# Fitting a minibinder to a bacterial PDZ domain protein

How do you grip a surface where oily side chains sit right beside charged ones? Covering hydrocarbon is favorable, but covering a charge strips away its water, and the binder must supply a polar partner in return. That is the problem posed by our target, a PDZ domain-containing protein from a Candidatus Rokubacteria bacterium, of which we may have just one domain.

Here is the target: MRLTSMPRAMVGERISAEFGFLLRDPEVQGGEATGRVGTTVPAIASVIRGGAADRAGLEAGDVILQINEQPVLSRDGAREALADASPERPLSLTVRRGGSRLSVTLPSP

And here is our 94-residue starting binder: MHIRIDLRDGELYVRVRAAGLSREARRVLERSFRRSVREMRREAGRRGERVYMEVDDRGEELEIDIIVPKSFRFELFRALLEAEDALRRFLAAQ

Modelled complex:
Amino acid sequence: MRLTSMPRAMVGERISAEFGFLLRDPEVQGGEATGRVGTTVPAIASVIRGGAADRAGLEAGDVILQINEQPVLSRDGAREALADASPERPLSLTVRRGGSRLSVTLPSP
Amino acid sequence: MHIRIDLRDGELYVRVRAAGLSREARRVLERSFRRSVREMRREAGRRGERVYMEVDDRGEELEIDIIVPKSFRFELFRALLEAEDALRRFLAAQ
Repeated sequence: MRLTSMPRAMVGERISAEFGFLLRDPEVQGGEATGRVGTTVPAIASVIRGGAADRAGLEAGDVILQINEQPVLSRDGAREALADASPERPLSLTVRRGGSRLSVTLPSP
Repeated sequence: MHIRIDLRDGELYVRVRAAGLSREARRVLERSFRRSVREMRREAGRRGERVYMEVDDRGEELEIDIIVPKSFRFELFRALLEAEDALRRFLAAQ
């Protein structure tokens, strides 16, 4: 299966796509520093309307704070945590929306 | 760049809108999506499936509409990221 030959970051992107959400701010490859703490936290860029994320109430602009049991601090960290998830099981997210923290459970797609 | 993605009857209906771009910047986006769609169309054809793309460039606003099978969710998201990156790199070089 092609998934087993992919970098873990791409596996994570595939998982988020299966659940119907896209992370914002693709990193510029080639050595640009991501060195501002907290400035690269993963935000949802888009949600597939009608998909699992949308049905669970995830919205564009949400900032992911935790995936399953793993706190995440960056987009790369989020992609790594997603690589350990499975599209055959629900995906648990903690997100920040405005001043609130919300728990969202995305059903298996 | 504004992106809307709807899932209907096993297909993803994608609308991308971008305003305020120079002609060259609009071409960068269009070329990136055409490349990605060509790749998806080739793979979809092996499965007897179809991929559609339409471009409406009115100068002040560019609209690109894409329809793919939902099994191409990942490839579509990669296409969106690649287009954003291509545009960003072009604008940074101005």

The structures and binding effects you will meet all come from computation, and none is a measurement. At each step, a script mutates the template, meaning the best binder so far, and we compare the two.

## The first strand and second helix

The binder's first strand runs along target Ile48 and Arg49, making backbone hydrogen bonds to the arginine. Its second helix lies across a patch that includes target Met10, Ala17, Phe21 and Leu22.

We begin with Arg4→Glu and Phe74→Leu, and the variant ranks far lower than the template. Binder Arg4 lies against target Arg49, so an acid there looks attractive. But Phe74 covers target Met6, Met10, Glu13 and Arg14, and leucine offers less surface. The variant has no reliable predicted placement, so we cannot inspect its contacts.

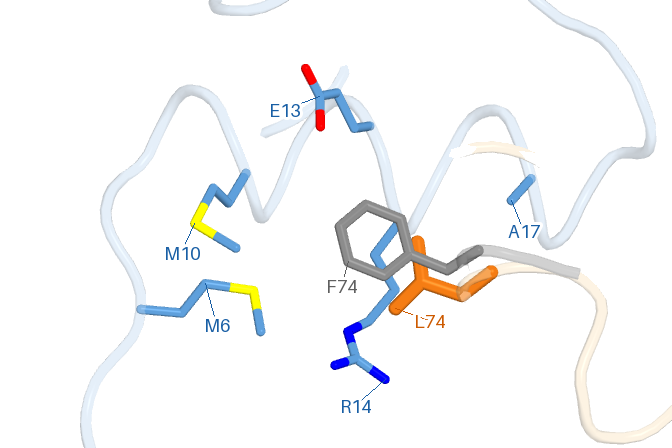
Phe74→Leu near target Met6, Met10, Glu13 and Arg14, with the old side chain gray, the new one orange and target residues blue. Here and below, any dashes link polar atoms that lie close in one sampled model; only those that persist from model to model count as bonds in the text.

Step two combines Ile5→Arg, Leu7→Ile, Phe74→Tyr and Leu81→Asn, and it underperforms badly in silico. In the template, Ile5 rests on target Ile48, Leu7 on Gly50 and Leu81 on Leu22. Putting a charge against Ile48 could be costly, but the binding mode is now uncertain and any of these mutations may contribute.

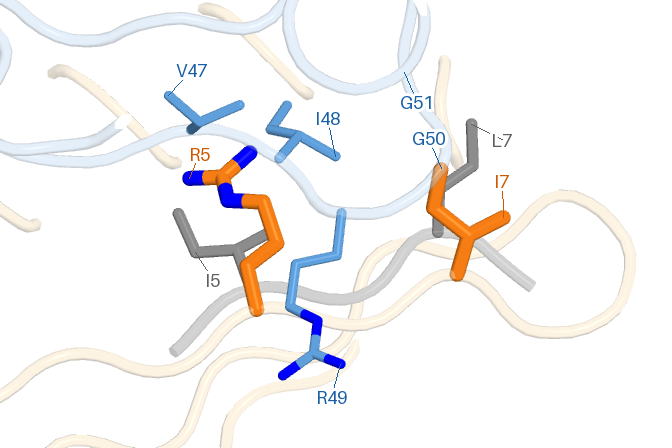
Leu7→Ile and Ile5→Arg, overlaid on the template's pose, by target Ile48, Arg49 and Gly50.

Now take Arg73→Leu with Phe77→Tyr. This pair also ranks far lower. Arg73 forms a salt bridge with target Glu18, which leucine cannot do. Phe77 sits among target Ala17, Phe21, Leu22 and Ile48, where a hydroxyl might struggle to find a partner. Both explanations are inferences, since the variant finds no convincing fit.

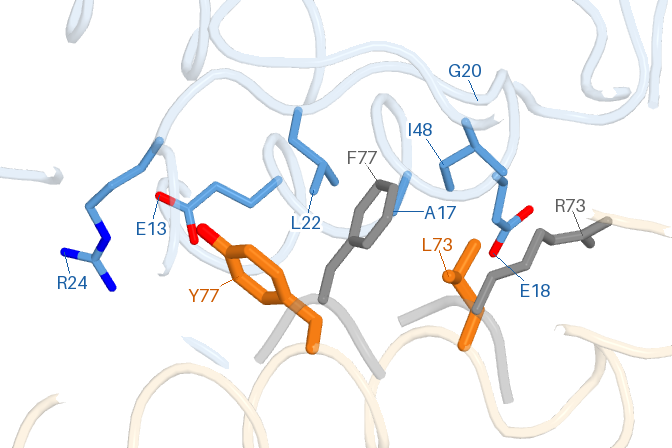
Phe77→Tyr and Arg73→Leu among target Ala17, Glu18, Leu22 and Ile48.

## Around target Arg49

With Asp6→Glu, Glu43→Arg, Val51→Ile and Tyr52→Arg, the design ranks lower. Only position 6 regularly meets the target, and the longer Glu6 still touches target Arg49 but loses the salt bridge. The binder shifts: its Ile3 gains a backbone hydrogen bond to target Ser46, while Arg4 and Leu7 stop leaning on Arg49 and Gly50. We cannot single out a cause.

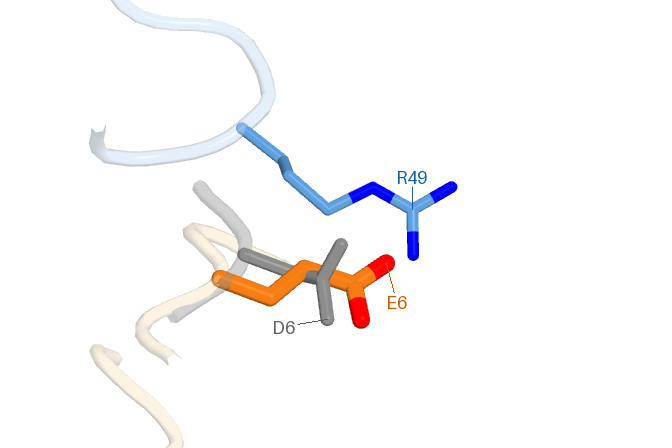
Asp6→Glu beside target Arg49.

What about Arg4→Gln and Asp6→Leu? Together they underperform by a wide margin in silico. They remove both binder charges next to target Arg49, one repulsive and one attractive, and no dependable complex emerges. Perhaps that exposed arginine is poorly served by a hydrocarbon neighbor at position 6.

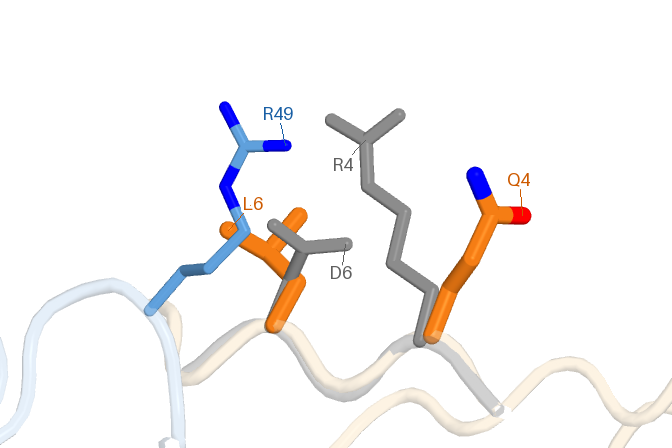
Arg4→Gln and Asp6→Leu, overlaid on the template's pose, beside target Arg49.

## The scaffold

Step six brings Ala19→Pro, in the second strand, and Lys70→Asp, in a loop. The variant ranks higher and becomes the template. Neither position holds a lasting contact with the target, before or after. Elsewhere, binder Ile3 settles against target Ser46 with a backbone hydrogen bond, Arg73 gains a hydrogen bond to the backbone of target Glu18, and Leu7 leaves target Gly50. Proline restricts the backbone, and aspartate can stabilize the start of a helix, so the benefit may be indirect.

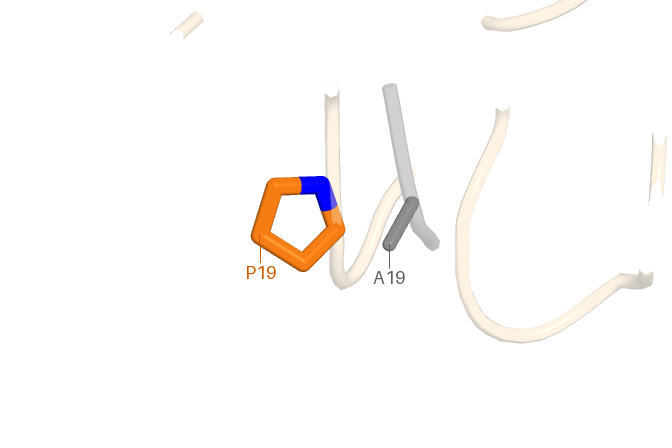
Ala19→Pro, with no target residue near enough to draw.

## The central patch and its borders

Next come Leu7→Ala, Glu75→Asn, Phe77→Val and Arg88→Phe, which rank far below the new template. Ala7 keeps its backbone bond, Asn75 stays clear of the target, and Phe88 picks up target Val28. But Val77 reaches only target Ala17 and Leu22, giving up Phe21 and Ile48. Binder Leu12 and Leu81 lose their nonpolar contacts too, and Arg73 its bond to target Glu18. Valine is probably too short here, and it is a poor helix former.

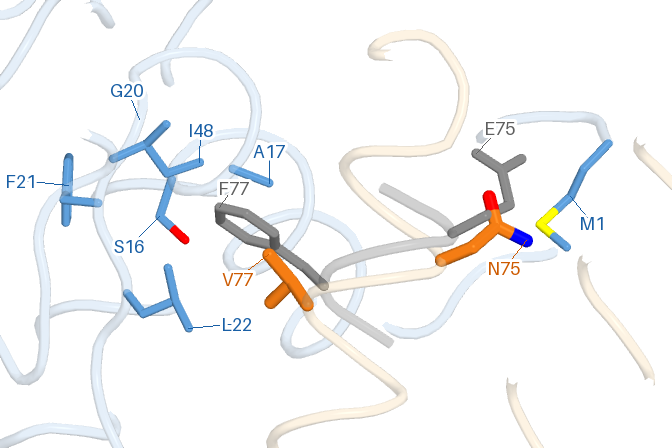
Phe77→Val and Glu75→Asn, with target Ala17, Phe21, Leu22 and Ile48.

Phe74→Met with Leu81→Val underperforms in silico. Met74 retains target Glu13 and Arg14 but lets go of Met10, and Val81 only grazes target Leu22 and nearby polar residues. A flexible chain may cover this surface less well than a flat ring.

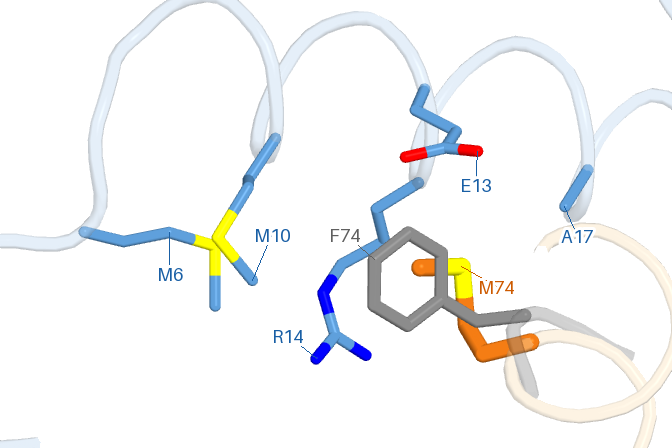
Phe74→Met near target Met10, Glu13 and Arg14.

Pair Asp6→Trp with Phe74→Ile, and the design ranks far lower. Tryptophan cannot make the salt bridge to target Arg49, and branched isoleucine is unlikely to span target Met10, Glu13 and Arg14 as the ring does. The prediction settles on no clear arrangement.

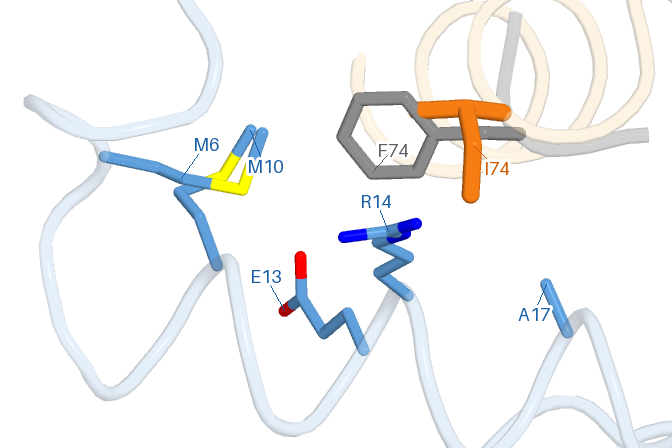
Phe74→Ile near target Met10, Glu13 and Arg14.

Step ten introduces Arg4→Ile, Leu12→Ala, Arg73→Trp and Leu81→Glu, and underperforms heavily in silico. In the template, Leu12 and Arg73 both touch target Ile48, and Arg73 hydrogen-bonds to the backbone of target Ala17 and Glu18. Shrinking one and making the other a rigid ring could undo that, while Glu81 puts a charge where leucine met target Leu22. Without a trustworthy pose, these remain guesses.

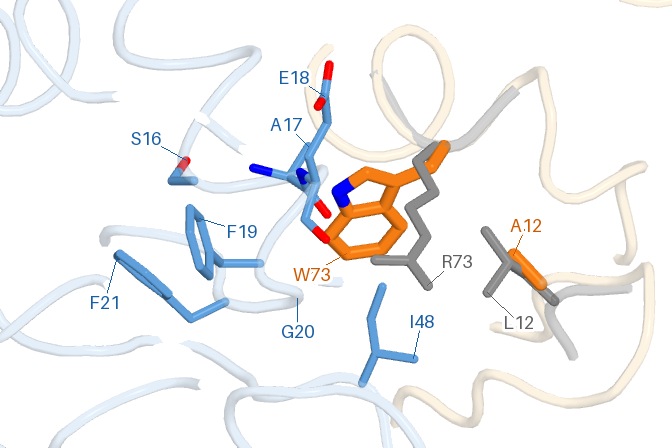
Arg73→Trp and Leu12→Ala, overlaid on the template's pose, near target Ala17, Glu18 and Ile48.

Now Ile5→Tyr and Leu80→Val: the result ranks much lower. Tyr5 keeps target Ile48 and the backbone bond to Arg49, and adds Ser46. Binder Glu75 even gains a salt bridge to target Arg14. However, binder Ile3 loses its hold on Ser46, and Val80 no longer reaches target Leu22. The new contacts apparently fail to repay the losses.

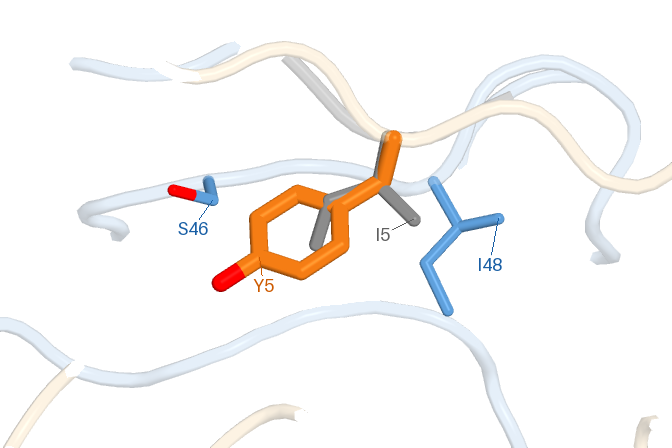
Ile5→Tyr beside target Ser46 and Ile48.

The combination of Ile5→Glu, Arg73→Ser, Phe74→Tyr and Glu75→Tyr ranks far lower as well, with its placement unresolved. Glutamate replaces a hydrocarbon partner of target Ile48, and serine is probably too short for arginine's backbone bonds. Position 75 has no regular target partner in the template.

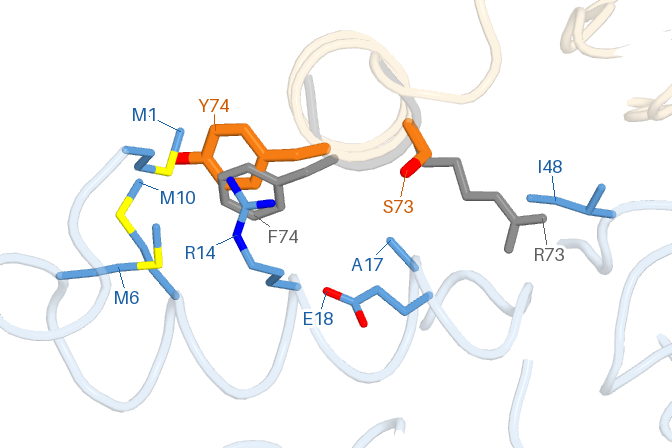
Phe74→Tyr and Arg73→Ser, overlaid on the template's pose, near target Met10, Arg14, Ala17 and Glu18.

Then we have Asp6→Lys, Leu7→Gln, Phe74→Asn and Phe77→Tyr, which underperform severely in silico. Lysine sets a positive charge where aspartate paired with target Arg49, and both phenylalanines become more polar. Either could plausibly disrupt the interface, and the variant cannot be positioned with confidence.

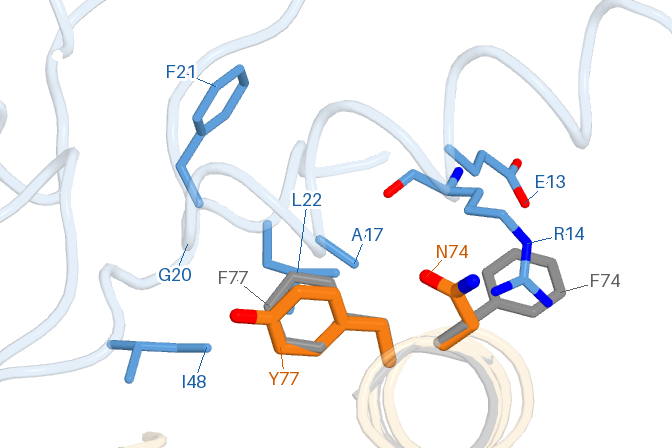
Phe77→Tyr and Phe74→Asn, overlaid on the template's pose, near target Arg14, Ala17, Phe21 and Leu22.

## Along target Leu22 to Asp25

Step fourteen makes Tyr52→Arg, Glu60→Pro, Leu62→Phe and Leu81→Asn. It outperforms the template in silico, so we carry all four forward. The first three stay away from the target. Asn81 trades leucine's contact with target Leu22 for light touches on that residue and on Glu13, Leu23, Asp25 and Arg75, a largely polar rim that may suit an amide. Binder Asp85 also approaches the like charge of target Asp25. These contacts do not really explain the gain. Notice that Asn81 and Arg52 have each appeared in a lower-ranking variant, so context matters.

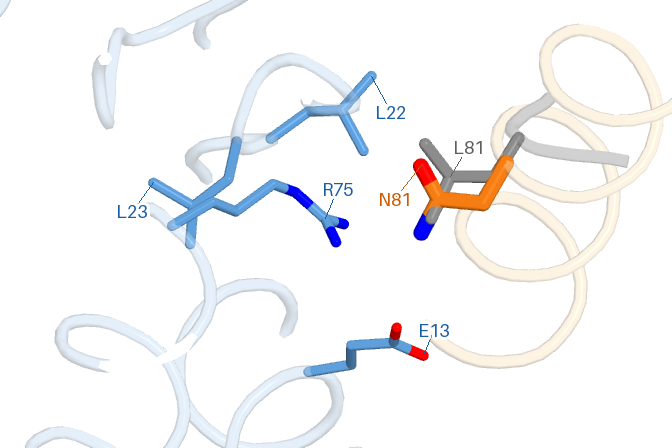
Leu81→Asn among target Glu13, Leu22, Leu23 and Arg75.

Arg78→Lys and Glu84→Asp both preserve charge, and the pair ranks far lower. Lys78 loses arginine's faint contact with target Met10 and Glu13. Where Glu84 lay against target Asp25, Asp84 forms a salt bridge with target Arg49, and the binder shifts. That bridge may reflect a less favorable overall seating.

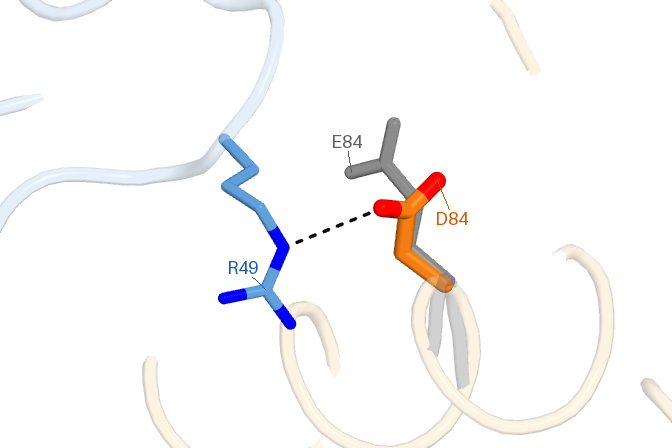
Glu84→Asp near target Arg49, with the old binder laid onto the new pose.

## Between target Leu22 and Ile48

Now consider Asp6→Glu with Phe77→Leu. This variant ranks higher and takes over as the template. Glu6 again touches target Arg49 without a salt bridge. Leu77 gives up target Phe21 but keeps Ala17, Leu22 and, unlike valine, Ile48. Binder Phe74 spreads onto target Ala17 and Leu22, and Arg78 forms a salt bridge with target Asp25, although Ile3 leaves target Ser46 and Leu80 leaves Leu22. Leucine may let the helix settle differently while still filling the patch, but its effect is not separated from that of Glu6.

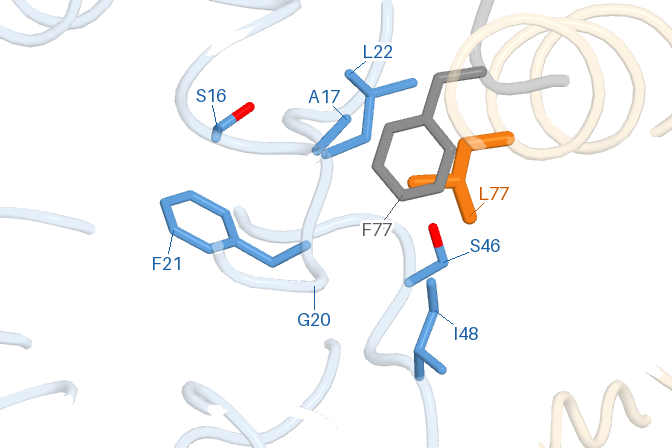
Phe77→Leu among target Ala17, Phe21, Leu22 and Ile48.

## The whole interface

That design is the best overall, and it ranks far higher than our starting point: MHIRIELRDGELYVRVRAPGLSREARRVLERSFRRSVREMRREAGRRGERVRMEVDDRGPEFEIDIIVPDSFRFELLRALNEAEDALRRFLAAQ

It carries Asp6→Glu, Ala19→Pro, Tyr52→Arg, Glu60→Pro, Leu62→Phe, Lys70→Asp, Phe77→Leu and Leu81→Asn. In its confidently predicted interface, binder Asn81 hydrogen-bonds to target Asp25 and the backbone of Leu23, and Glu84 forms a salt bridge with target Arg24.

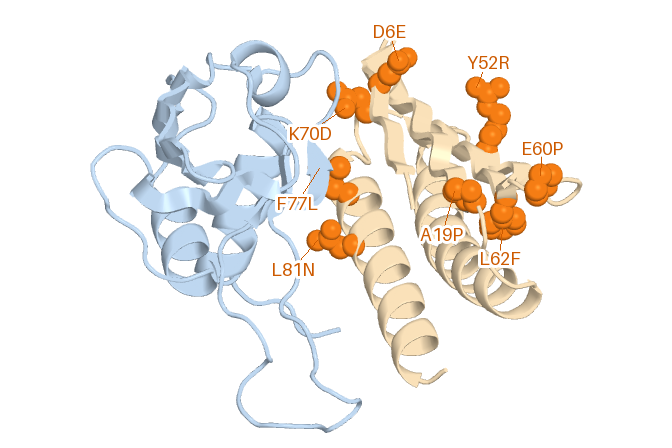
The final complex, with the target pale blue, the binder pale orange and side chains that differ from the start as orange spheres.

So what does this target want? Mutations always came in groups, so we should read the preferences with caution. The predictions favor a strand whose backbone bonds to target Arg49 at binder positions 5 and 7, with aliphatic Ile5 and Leu12 against target Ile48 and an acid at position 6. On the helix, they favor Arg73 to reach the backbone of target Ala17 and Glu18, a phenylalanine ring at 74, and a leucine-sized hydrocarbon at 77. At the rim they favor polar partners: Arg78 and Asn81 for target Asp25, and Glu84 for target Arg24.

They argue against a charge or a bulky ring at position 5, replacing Arg73 or Phe74, and valine or tyrosine at 77. They also give no encouragement to removing Arg4, despite its like charge with target Arg49: tidying up one charge pair does not ensure better predicted binding.